# Fitting a helical minibinder to the Sp110 HSR domain

This site on the HSR domain of human Sp110 nuclear body protein poses a mixed chemical problem: nonpolar side chains lie among acidic and basic ones, so a binder must cover greasy surface without burying charges that have no partner. The structures and binding effects described here are computed, and only experiments could confirm them.

Target sequence: MFTMTRAMEEALFQHFMHQKLGIAYAIHKPFPFFEGLLDNSIITKRMYMESLEACRNLIPVSRVVHNILTQLERTFNLSLLVTLFSQINLREYPNLVTIYRSFKRVGA

Starting minibinder, 75 residues: MSAIERAILNTLRMLPQQRYATVYFRRVIRELRARGGGGAARKIARAKEHVEYYIRSYRDDQKKLARLRALLAAQ

Folding the sequences together gives this model.
Amino acid sequence: MFTMTRAMEEALFQHFMHQKLGIAYAIHKPFPFFEGLLDNSIITKRMYMESLEACRNLIPVSRVVHNILTQLERTFNLSLLVTLFSQINLREYPNLVTIYRSFKRVGA
Amino acid sequence: MSAIERAILNTLRMLPQQRYATVYFRRVIRELRARGGGGAARKIARAKEHVEYYIRSYRDDQKKLARLRALLAAQ
Repeated sequence: MFTMTRAMEEALFQHFMHQKLGIAYAIHKPFPFFEGLLDNSIITKRMYMESLEACRNLIPVSRVVHNILTQLERTFNLSLLVTLFSQINLREYPNLVTIYRSFKRVGA
Repeated sequence: MSAIERAILNTLRMLPQQRYATVYFRRVIRELRARGGGGAARKIARAKEHVEYYIRSYRDDQKKLARLRALLAAQ
């Protein structure tokens, strides 16, 4: 049980690393991505405010998202994936749906 | 495209998203007030913070848009 769970976590982490750029491009607008991360304690309020300000000051949203996802590698866990693929995110970011299915395949 | 024009286009893209976010979080507050339950006060406080952010951001960006258009017209 524990060994299988650890192997699954590693497989999901490796897939996240592989899909990171694609995820960033799927997040084409800041709302509701950053609020989901903040409200689920995945990022700090400082990271949240800095990210929103960057988007308002002409930094491409995908670049801001990619930077946040890179920072989150060190604290990667299942909660990040659950938050990322929440129902509201899948609704607001249709290009995440294919990526989400690929994570489900890895986790199956 | 000039820097001013790029800033105008970015501001125009942000405004409807900020309005939609405001509407969304106001609805969350209404639903939490009607339902109640454990942790509702904390969740309402967080949703209010998001409402306040997007109301302020919308107003600030409307002012920025007007300033940018004036700068463009002066060219």

Each candidate is made from the current lead and compared with it. A substitution carries forward only when its candidate becomes the lead.

## Helix 1 over target F31

The first candidate is A21K, in binder helix 1, where alanine rests against target F31. The binder bearing it is predicted to fall far short of the current lead, and it has no reliable bound pose. A long, charged lysine probably cannot fit where a methyl group meets the aromatic ring.

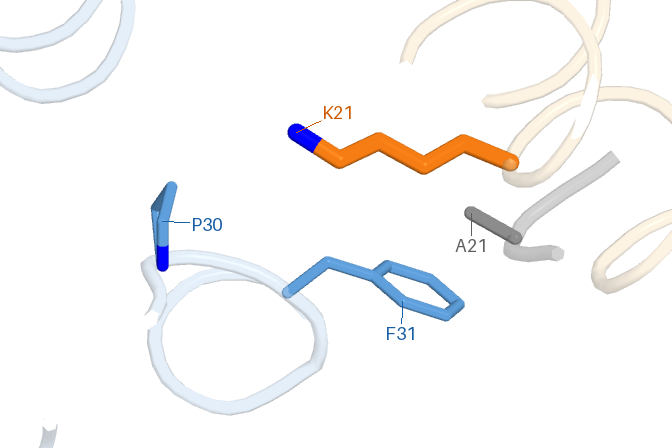
A21K beside target P30 and F31, with the old side chain gray, the new one orange and target residues blue. Only one of the repeated predictions is pictured each time, with dashes for its possible hydrogen bonds; the text counts only contacts that most of the models share.

F25R, a turn further along, replaces a ring lying against target F31 and E35. It sharply weakens predicted affinity, and no dependable complex emerges. Arginine could in principle pair with E35, but that apparently cannot replace the aromatic packing.

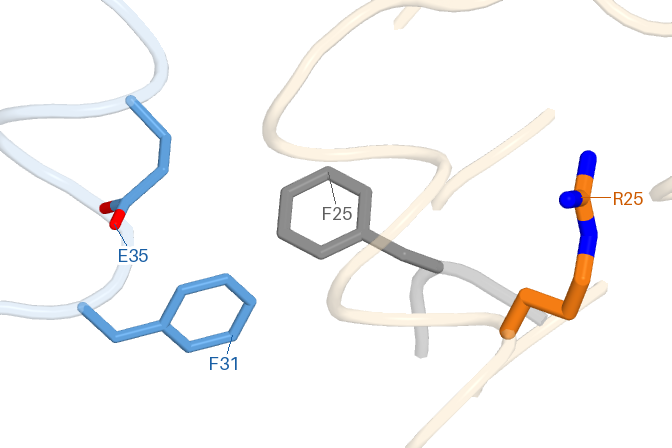
F25R with target F31 and E35.

## Helix 2 from target D39 to R56

H50N changes a helix 2 histidine that contacts target E35 and D39 and hydrogen-bonds to the latter. The model expects binding to fall steeply and cannot place the binder with confidence. Asparagine also donates hydrogen bonds, but may be too short to span these acids.

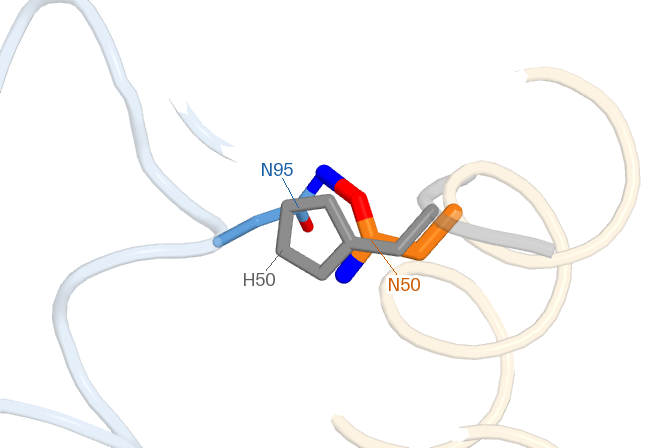
H50N near target N95, with the old binder laid onto the new pose.

D60Y puts a ring in place of a helix 2 aspartate that only grazes target R56. This candidate is predicted to perform like the current lead, which stays. Tyrosine also just brushes R56, while contacts elsewhere come and go, suggesting a peripheral position.

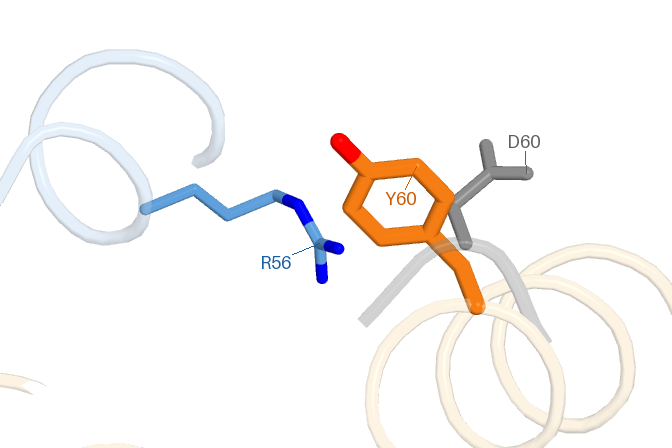
D60Y with target R56.

S57E replaces a helix 2 serine that hydrogen-bonds to target R56. It weakens predicted affinity. Glutamate lies against R56 and forms a salt bridge, but the pose shifts, separating binder N10 from target L58 and binder Y53 from target M49. Accommodating the longer side chain may cost more than the charge pair returns.

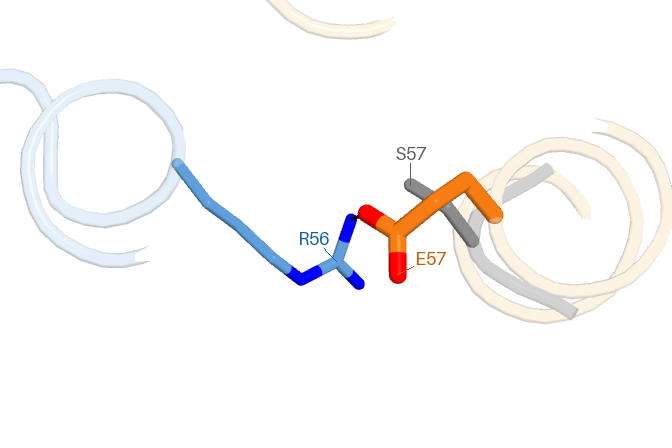
S57E with target R56.

## The target's K29 loop and the surface around E35

Q17W enlarges a helix 1 residue that leans on target K29. Here the model expects binding to fall, though with some doubt. Tryptophan touches both K29 and P30 of the target, so the contacts offer no clear explanation; its bulk may suit this loop poorly.

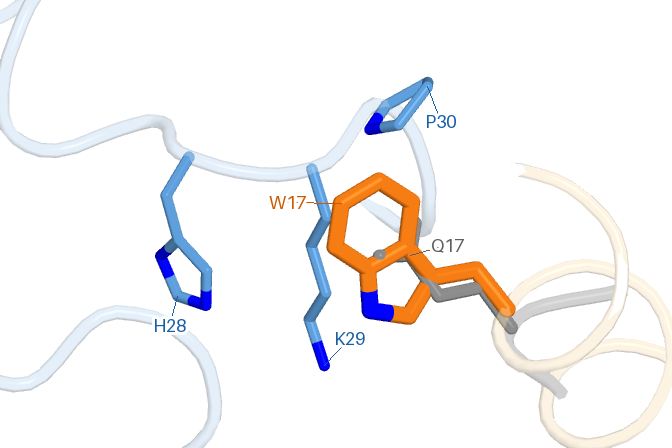
Q17W with target H28, K29 and P30.

Y54W alters the helix 2 tyrosine that sits against target E35 and hydrogen-bonds to it. The candidate is predicted to underperform the current lead by a wide margin, with no convincing pose. The larger indole lacks the hydroxyl and probably cannot reproduce tyrosine's geometry.

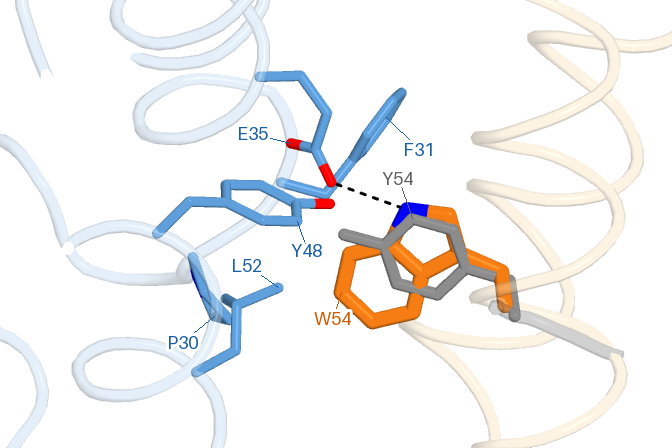
Y54W with target P30, F31, E35, Y48 and L52.

H50V puts a branched, nonpolar side chain where histidine spans target E35 and D39. It greatly weakens modelled affinity. Valine only skims target E35 and Y48 and cannot hydrogen-bond to D39. Together with asparagine, this suggests a need for both reach and a donor.

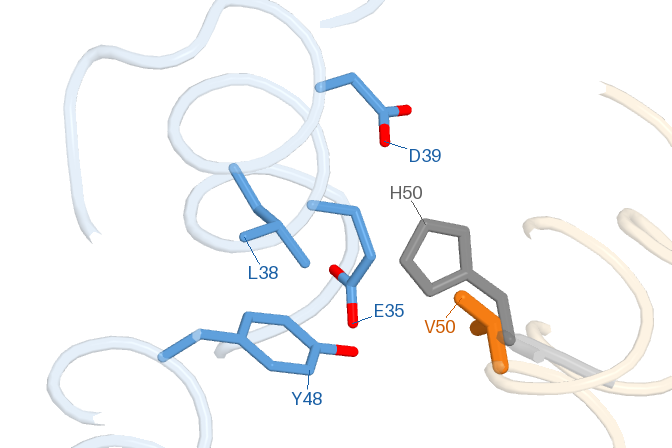
H50V with target E35, L38, D39 and Y48.

F25S removes the helix 1 ring that covers target F31 and E35. Binding is expected to drop, although the call is uncertain. Serine keeps only a faint contact with F31. As with arginine, lost aromatic packing is the likely cost, perhaps softened here by binder Y54 settling against F31.

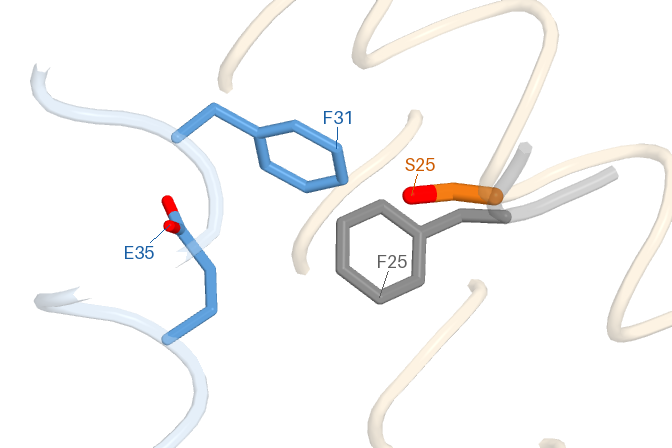
F25S with target F31 and E35.

Y54V trades the tyrosine bonded to target E35 for a small hydrophobic residue. This binder trails the current lead badly in the prediction, and its placement is unresolved. Valine presumably offers neither the length nor the polar tip to engage E35.

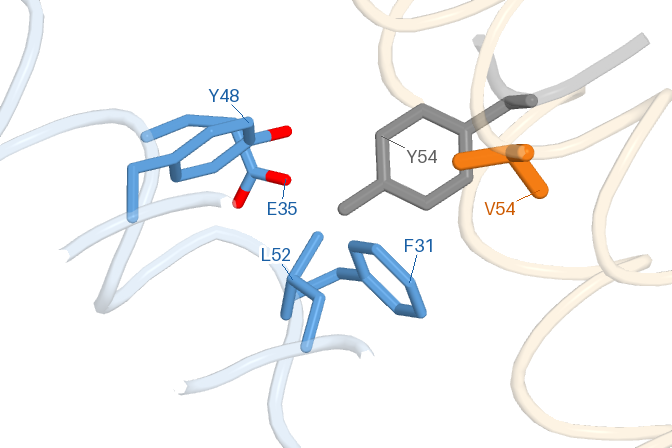
Y54V with target F31, E35, Y48 and L52.

Y54R offers target E35 a positive charge in place of tyrosine's ring and hydrogen bond. Computed affinity is much weaker. Arginine forms a salt bridge with E35 but loses the packing against it, which suggests that charge pairing cannot stand in for the ring's fit.

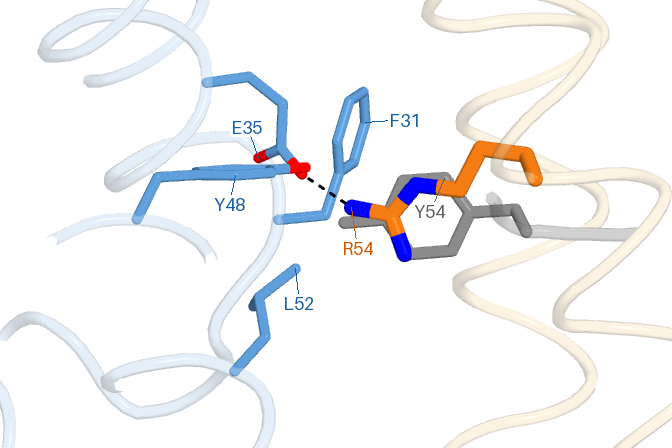
Y54R with target F31, E35, Y48 and L52.

Y54N swaps the same partner of target E35 for a short amide. The model expects binding to fall. Asparagine makes no lasting contact with the target, and new helix 1 contacts with target C55 and R56 apparently do not compensate. All these replacements point to tyrosine's particular combination of ring and hydroxyl.

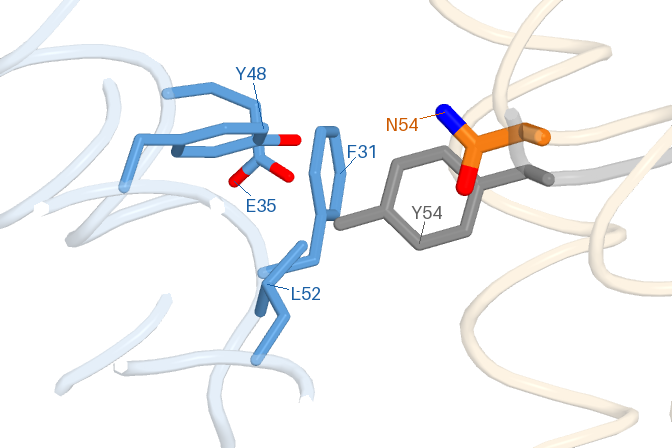
Y54N with target F31, E35, Y48 and L52.

## Helix 1 between target K29 and E92

Y20R replaces a helix 1 tyrosine that touches target F31 and E92 and hydrogen-bonds to E92. The binder bearing it is predicted to outperform the current lead, and takes its place. The local contacts do not explain this, since R20 loses those interactions and sits near the like charge of target K29. The benefit may lie elsewhere: binder R46 now meets target L38 and exchanges its hydrogen bond to the backbone of target D39 for a salt bridge with that residue.

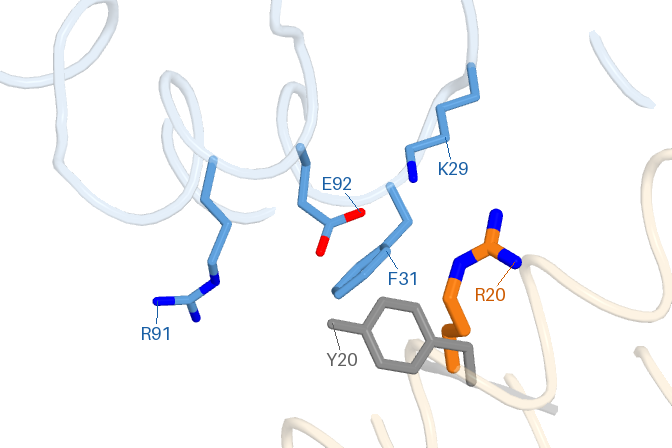
Y20R with target K29, F31, R91 and E92.

Q17N shortens the helix 1 amide resting on target K29 by one methylene. It improves predicted affinity and joins Y20R in the current lead. Asparagine nestles against target P30 and F31 and hydrogen-bonds to the F31 backbone, while binder R20 gains contact with F31. A compact amide seems to match this loop better than glutamine or tryptophan does.

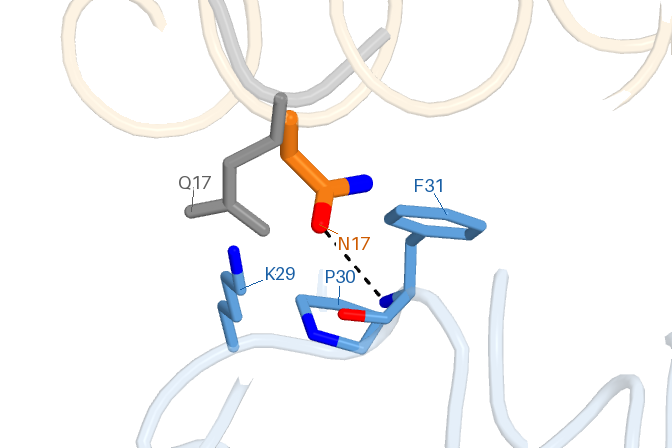
Q17N with target K29, P30 and F31.

## Helix 2 and its charged neighbours

S57A removes the hydroxyl from a serine that, in the current lead, only brushes target R56. The model expects binding to rise slightly, and the substitution is kept. Alanine likewise grazes R56; binder Y53 regains target M49, while binder E49 loses a salt bridge to target K45. Unlike glutamate, alanine stays small, and its preference for helices may help.

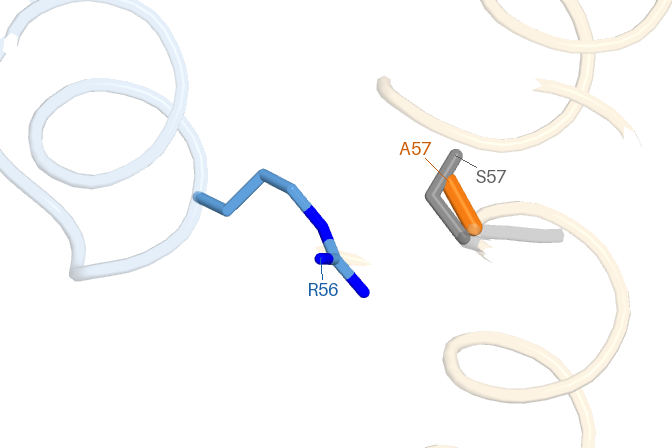
S57A with target R56.

H50R lengthens the residue that lies across target E35 and D39 and hydrogen-bonds to D39. The candidate is predicted to match the current lead, so histidine stays. Arginine keeps the E35 packing and forms a salt bridge with D39, though binder D61 loses its own with target R56. It plausibly supplies the long-reaching donor that asparagine and valine lack.

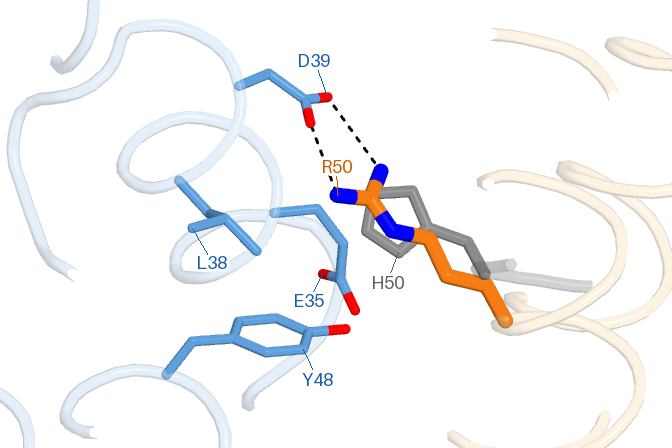
H50R with target E35, L38, D39 and Y48.

## The whole interface

The best design overall carries Q17N+Y20R+S57A. It is predicted to bind far better than the starting design, with a confidently modelled interface.

Final sequence: MSAIERAILNTLRMLPNQRRATVYFRRVIRELRARGGGGAARKIARAKEHVEYYIRAYRDDQKKLARLRALLAAQ

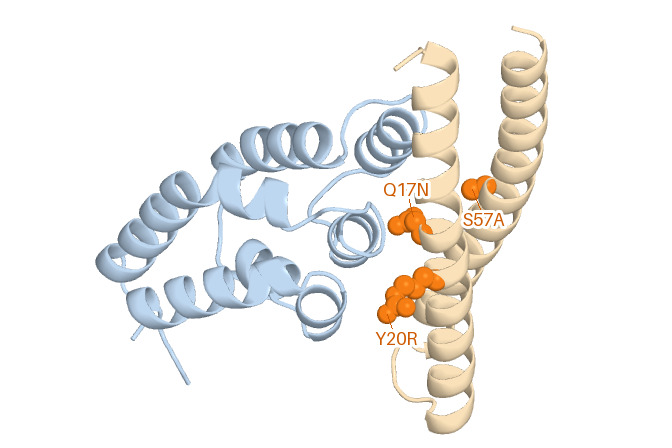
The final complex, with the target pale blue, the binder pale orange and the side chains changed by Q17N+Y20R+S57A as orange spheres.

On binder helix 1, the predictions favor enclosing target F31 with a small A21, an aromatic F25 and a short amide at 17 that bonds to the loop backbone. Binder Y24 shares this patch but is untested. Arginine is preferred to tyrosine at 20, and in the final complex it touches target F31 and forms a salt bridge with target E92.

On helix 2, they favor tyrosine at 54 against target E35, a donor at 50 that reaches target D39 (histidine or arginine), and a small residue at 57. They disfavor long, charged side chains at 21 and 25, short ones at 50, every tested replacement of Y54, and probably tryptophan at 17 and serine at 25. They also argue against gaining a salt bridge at the expense of packing, as Y54R and S57E do.